Biochemist: The target is a DUF6922 domain-containing protein from the Microgenomates group: MALPKFLQPCLASYNLGQLNIKRDKILIITSVLNQGGYRTLKWLTKTYGQKEIKSVVRNPVRGMWYEWILKYWLKIFGAKLPNQIYQKAIIKL

The starting antibody Fv is: VH: QVQLVQSGAEVKKPGASVKVSCKASGYTSILVPIHWVRQAPGQGLEWMGEIHPLLGVTNYNEKFNTRVTMTRDTSTSTVYMELSSLRSEDTAVYYCVLRQYTLYGPVSAYWGQGTTVTVSS VL: DIQLTQSPSFLSASVGDRVTITCSASTSIEGVEWYQQKPGKAPKLLIYTTSNLQSGVPSRFSGSGSGTEFTLTISSLQPEDFATYYCHQDLQFPVTFGQGTKLEIK

Structural biologist: All the structures and binding changes here are computed, not measured.

Biochemist: Numbering each chain sequentially, with H: for heavy, L: for light and no prefix for the target, is L:F93L something I'd regret ordering?

Structural biologist: No, it improves predicted binding. L:Phe93, in CDR-L3, rests against the target's Lys75, and leucine keeps that contact, while H:Asn59 gains a hydrogen bond to the Lys75 backbone. The smaller side chain may let the neighboring loops settle better. This design becomes the incumbent, the basis for further edits.

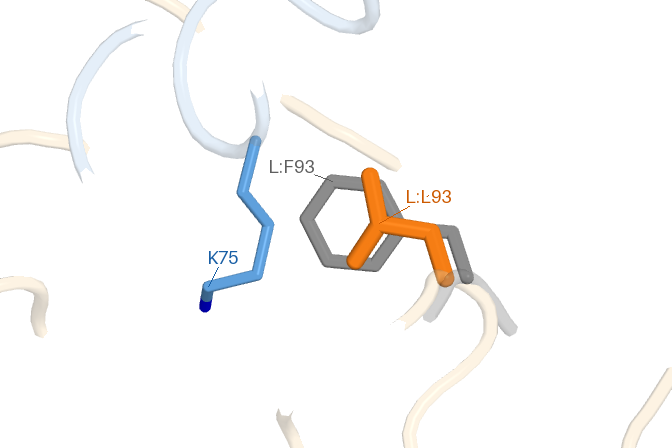
L:F93L beside Lys75, with the old side chain gray, the new one orange and the target blue. In every panel, a dashed line is a polar contact in that particular model; some don't hold up in repeat predictions, and the text doesn't count them.

Biochemist: Explain how L:G31Y changes binding.

Structural biologist: It leaves predicted binding about as is. L:Gly31, in CDR-L1, has no lasting target contact, whereas tyrosine reaches Trp68. But L:Leu91 loses Trp68 and H:Leu55 loses Phe77, so gain and losses may cancel. The incumbent stays.

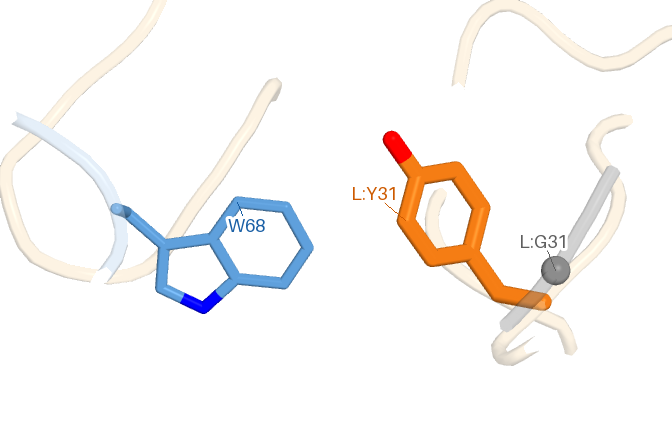
L:G31Y beside the target's Trp68.

Biochemist: Would H:Y101G strengthen the grip?

Structural biologist: No, it greatly weakens the modelled grip. H:Tyr101, in CDR-H3, lies against Tyr72, and glycine has no side chain to replace it. L:Asp90 gains a salt bridge to Lys75, but H:Thr28 loses its backbone hydrogen bond with Tyr38, and H:Ile30 leaves Gly37 and Leu41. Removing the ring probably loosens more than its own loop.

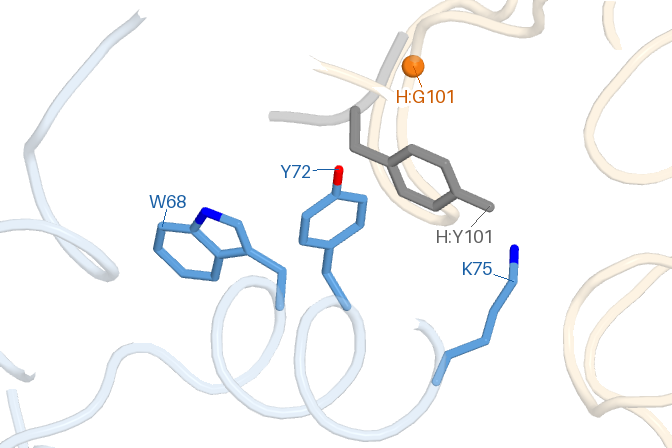
H:Y101G with the target's Trp68, Tyr72 and Lys75.

Biochemist: So if I introduce H:V32I, does binding go down?

Structural biologist: Yes, it's predicted to drop. Either residue at this CDR-H1 position hydrogen-bonds to Tyr72 through its backbone, so the contacts don't explain the loss. Valine stays.

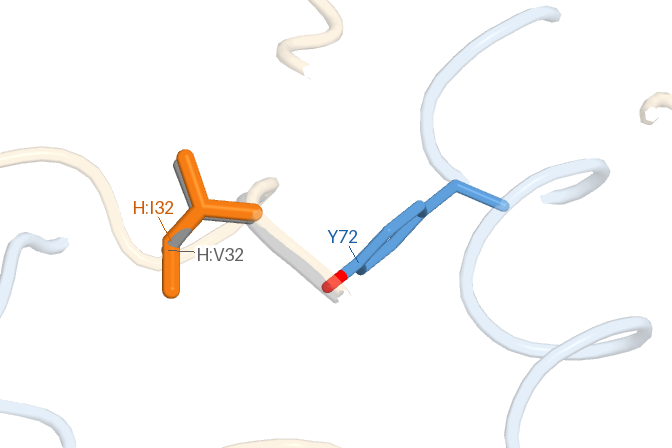
H:V32I beside the target's Tyr72.

Biochemist: Would I regret ordering H:P106M?

Structural biologist: Probably; predicted binding gets far worse. H:Pro106, in CDR-H3, sits against Trp68. The methionine design can't be placed reliably on the target, so its contacts are unknown. Proline's rigid ring may help shape the loop.

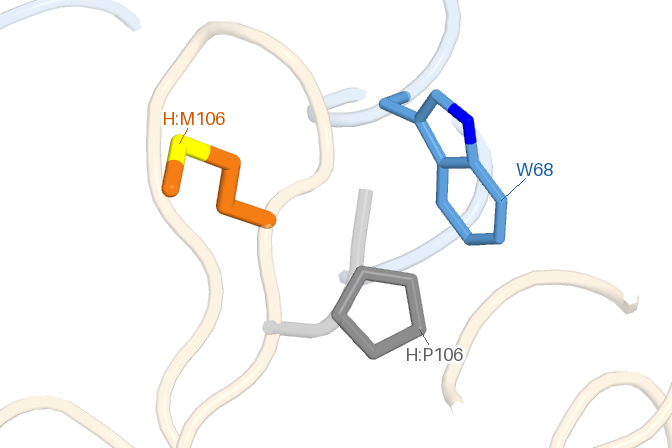
H:P106M near the target's Trp68, with the variant overlaid on the earlier design's pose.

Biochemist: Briefly, what does H:P33W/H:Y104V do to binding?

Structural biologist: It sharply erodes predicted binding. In CDR-H1, H:Pro33 touches Tyr72 and Ile76, while tryptophan meets Lys75 and Ile76. Position H:104, in CDR-H3, only grazes Trp68 either way. H:Ile30 gains Tyr38, but H:His52 loses Trp73, H:Leu55 loses Phe77, and H:Asn59 loses its bond to Lys75. The bulky tryptophan may displace CDR-H2, though neither edit is tested alone.

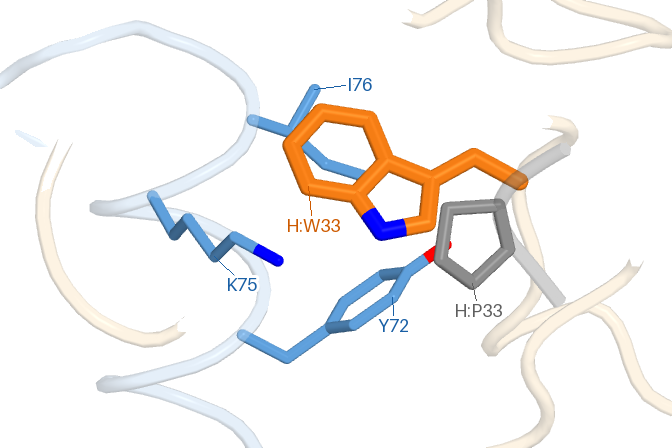
H:P33W with the target's Tyr72, Lys75 and Ile76.

Biochemist: Would H:P33V/H:L55I tighten the binder's hold?

Structural biologist: Yes, it's predicted to strengthen binding. H:Val33 keeps proline's contact with Ile76 but gives up Tyr72. In CDR-H2, H:Ile55 retains leucine's contacts with Leu41, Trp73 and Phe77 and its backbone hydrogen bond to Gln50, and adds Thr45. Compact, branched side chains seem to suit this largely hydrophobic surface, though the credit belongs to the pair. Both join the incumbent.

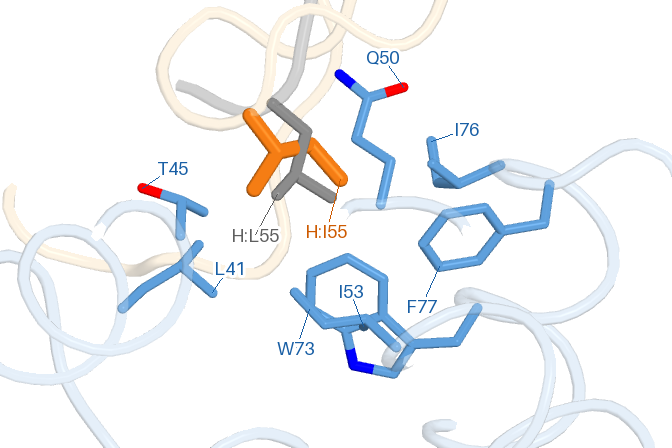
H:L55I among target residues including Leu41, Thr45, Gln50, Trp73 and Phe77.

Biochemist: If I introduce H:H52Y/H:V57Q, does binding fall?

Structural biologist: Yes, steeply, in the prediction. Both sit in CDR-H2. H:His52 hydrogen-bonds to Tyr72 and nestles against Trp73 and Ile76; tyrosine touches all three but lacks that bond. H:Gln57 keeps valine's Ile76 and Phe77 contacts but loses Gln50. H:Ile30 gains Tyr38 while losing its backbone bond to Tyr72, and L:Glu30 comes near the similarly charged Glu67. Losing two hydrogen bonds to Tyr72 is a plausible cause.

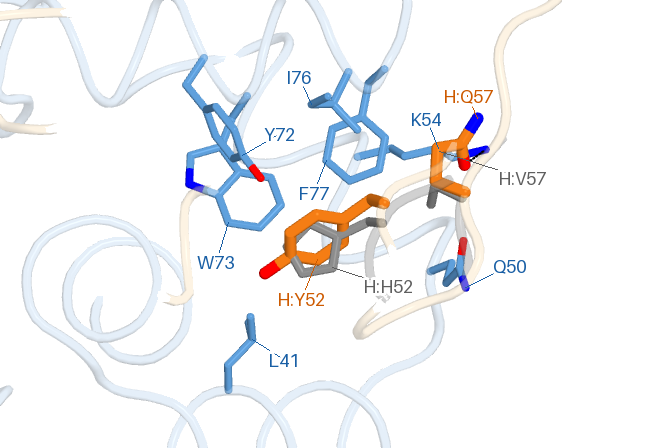
H:H52Y/H:V57Q among target residues including Gln50, Tyr72, Trp73, Ile76 and Phe77.

Biochemist: Is H:L31F/L:L91F an order I'd regret?

Structural biologist: No, it improves computed binding. In CDR-H1, H:Phe31 keeps leucine's contacts with Ile69, Tyr72 and Trp73 and adds Trp68, plausibly because a ring suits that aromatic cluster. In CDR-L3, L:Phe91 gives up leucine's Trp68 contact and just brushes Lys75. H:Leu103 moves from Ile69 to Trp68, H:Pro106 leaves Trp68, and L:Asp90 gains a salt bridge to Lys75. I can't divide the benefit between the edits, and the incumbent takes both.

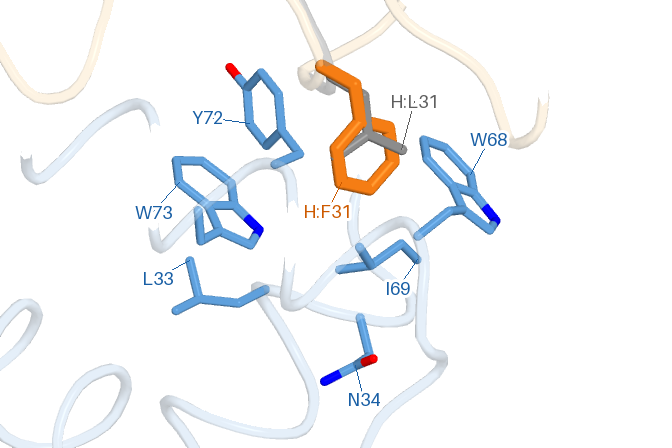
H:L31F among target residues including Trp68, Ile69, Tyr72 and Trp73.

Biochemist: How does H:Y101W affect binding?

Structural biologist: It leaves modelled binding much the same. By now H:Tyr101 both leans on Tyr72 and hydrogen-bonds to Lys75. Tryptophan lies against both without the bond. Given the glycine result, an aromatic ring seems to matter more than the hydroxyl. Tyrosine stays.

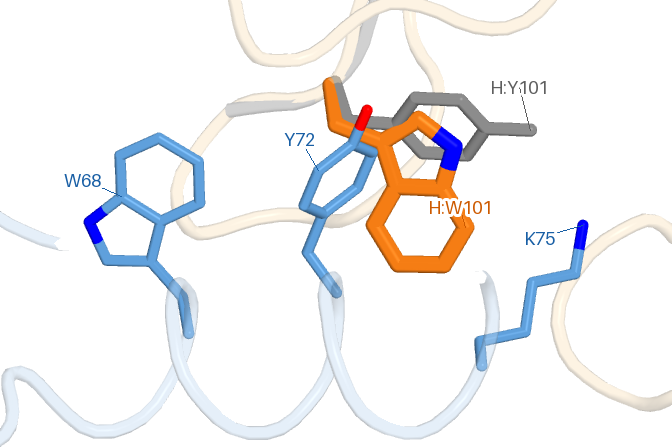
H:Y101W with the target's Trp68, Tyr72 and Lys75.

Biochemist: Would H:H52L/L:D90R make the binder grip harder?

Structural biologist: No, the predicted grip is far weaker. H:Leu52 still meets Trp73 and Ile76, but its side chain cannot hydrogen-bond to Tyr72. In CDR-L3, arginine replaces the salt bridge to Lys75 with a glancing contact between positive residues. H:Ile30 again gains Tyr38 and loses its Tyr72 bond, and H:Val33 leaves Ile76. Either edit could be costly.

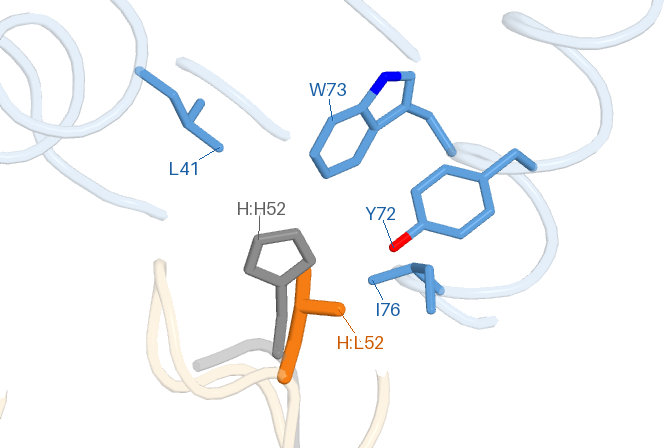
H:H52L with the target's Leu41, Tyr72, Trp73 and Ile76.

Biochemist: And with H:T102M/L:F91E, does binding go down?

Structural biologist: Yes, it's expected to drop. Position H:102, in CDR-H3, hardly reaches Trp68 before or after, and the same holds for L:91 and Lys75. The glutamate forms no salt bridge, and the contacts offer no clear reason for the decline.

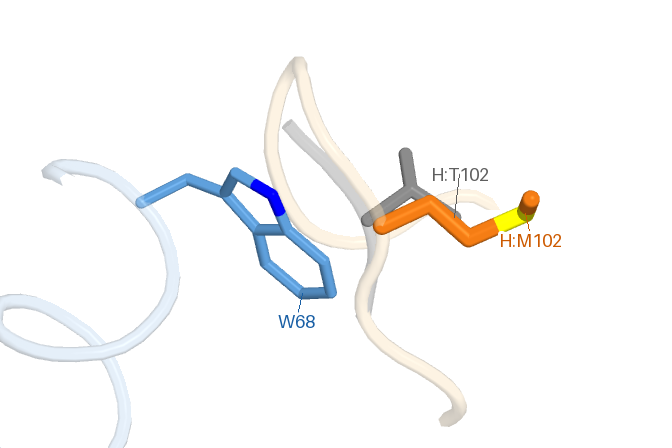
H:T102M beside the target's Trp68.

Biochemist: Binding-wise, would I be sorry to order H:L103M?

Structural biologist: Not really; predicted binding is essentially unchanged. Leucine and methionine, both hydrophobic and similar in size, each rest on Trp68 from CDR-H3. The incumbent keeps leucine.

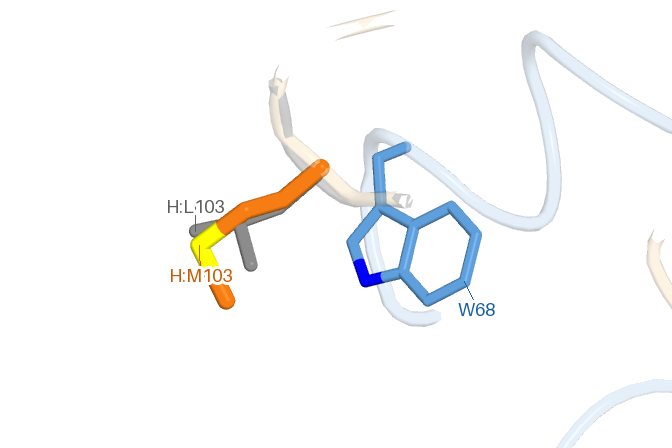
H:L103M beside the target's Trp68.

Biochemist: Sum up how H:I30N/L:F91W changes binding.

Structural biologist: It erodes computed binding. H:Ile30, in CDR-H1, contacts Gly37, Leu41 and Trp73, and its backbone bonds to Tyr72. Asparagine keeps only Gly37, adding hydrogen bonds to the backbones of Gly36 and Tyr38. L:Trp91 reaches Trp68 instead of skimming Lys75, while H:Phe31 and H:Leu103 lose Trp68, the latter shifting to Tyr66 and Ile69. Lys75 loses its salt bridge with L:Asp90, though its backbone regains H:Asn59. The new bonds may not repay these losses, but the edits' effects can't be separated.

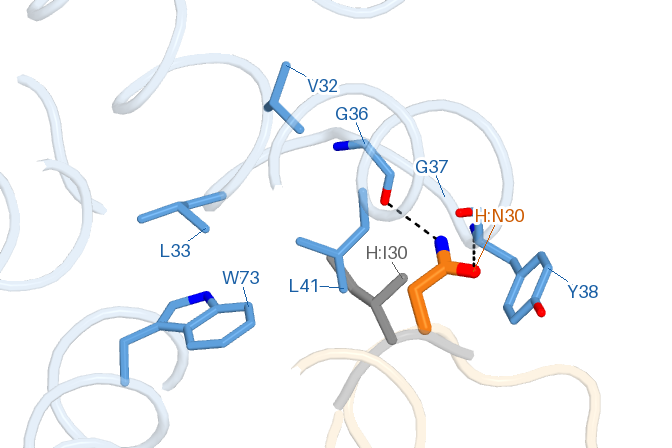
H:I30N among target residues including Gly36, Gly37, Tyr38, Leu41 and Trp73.

Biochemist: Would H:L103R strengthen the hold on the target?

Structural biologist: No, predicted binding stays roughly where it is. Arginine lies against Trp68 as leucine does, and either its hydrocarbon stem or its charged tip could suit that ring. With methionine also tolerated, this position looks permissive. The incumbent stands.

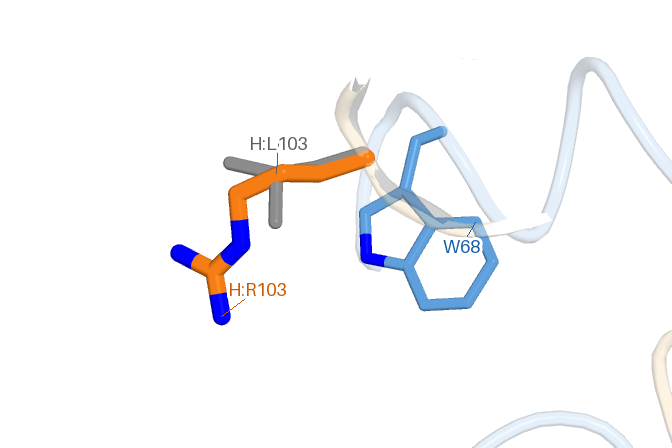
H:L103R beside the target's Trp68.

Biochemist: So if I introduce H:H52W, does binding drop?

Structural biologist: Yes, it's predicted to drop a long way. No dependable bound arrangement emerges, so I can't describe new contacts. Tryptophan is probably too large for histidine's place among Tyr72, Trp73 and Ile76. Since this edit comes alone, it supports the idea that replacing H:His52 also hurts the tyrosine and leucine designs.

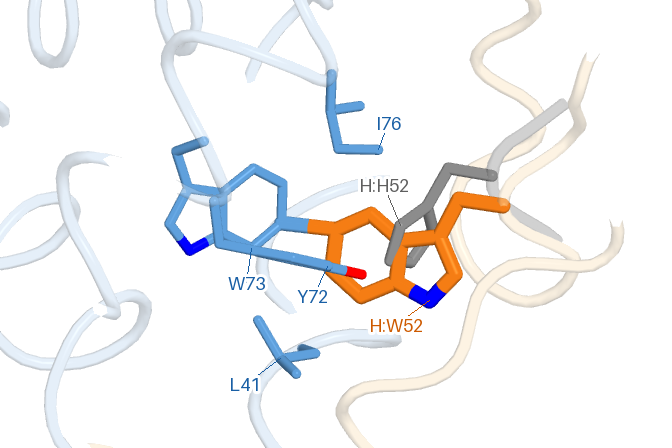
H:H52W with the target's Leu41, Tyr72, Trp73 and Ile76.

Biochemist: Which design comes out best overall?

Structural biologist: The incumbent carrying H:L31F/H:P33V/H:L55I/L:L91F/L:F93L. It's predicted to bind far better than the start, and its interface is modelled with confidence. Its sequence is: VH: QVQLVQSGAEVKKPGASVKVSCKASGYTSIFVVIHWVRQAPGQGLEWMGEIHPLIGVTNYNEKFNTRVTMTRDTSTSTVYMELSSLRSEDTAVYYCVLRQYTLYGPVSAYWGQGTTVTVSS VL: DIQLTQSPSFLSASVGDRVTITCSASTSIEGVEWYQQKPGKAPKLLIYTTSNLQSGVPSRFSGSGSGTEFTLTISSLQPEDFATYYCHQDFQLPVTFGQGTKLEIK

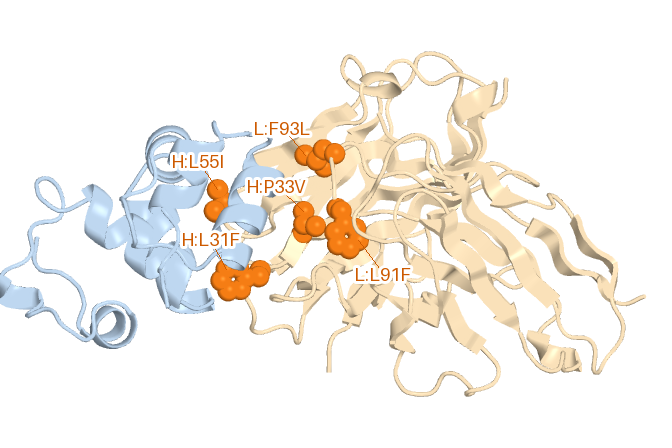
The whole final complex, with the target pale blue, the binder pale orange and side chains that differ from the start as orange spheres.

Biochemist: What does this target want from a binder?

Structural biologist: The predictions favor close hydrophobic packing on the helical face bearing Trp68, Ile69, Tyr72, Trp73, Ile76 and Phe77, along with nearby Leu41. The heavy chain supplies it, with aromatic rings at H:31 and H:101 and branched aliphatic side chains at H:30, H:33, H:55 and H:57, although several of those preferences rest on paired edits.

They also favor specific polar contacts. Tyr72 hydrogen-bonds to H:His52 and the backbones of H:Ile30 and H:Val32, while the acidic L:Glu30 and L:Asp90 pair with Lys71 and Lys75. Beside Lys75, leucine is preferred to phenylalanine at L:93.

The predictions argue against replacing H:His52, stripping the ring from H:101, enlarging H:Val32 to isoleucine or swapping H:Pro106 for methionine. Less directly, they discourage great bulk at H:33, a polar residue at H:30 and a positive charge at L:90. There is more freedom at H:103 and L:31, where the substitutes touch Trp68 without improving predicted binding.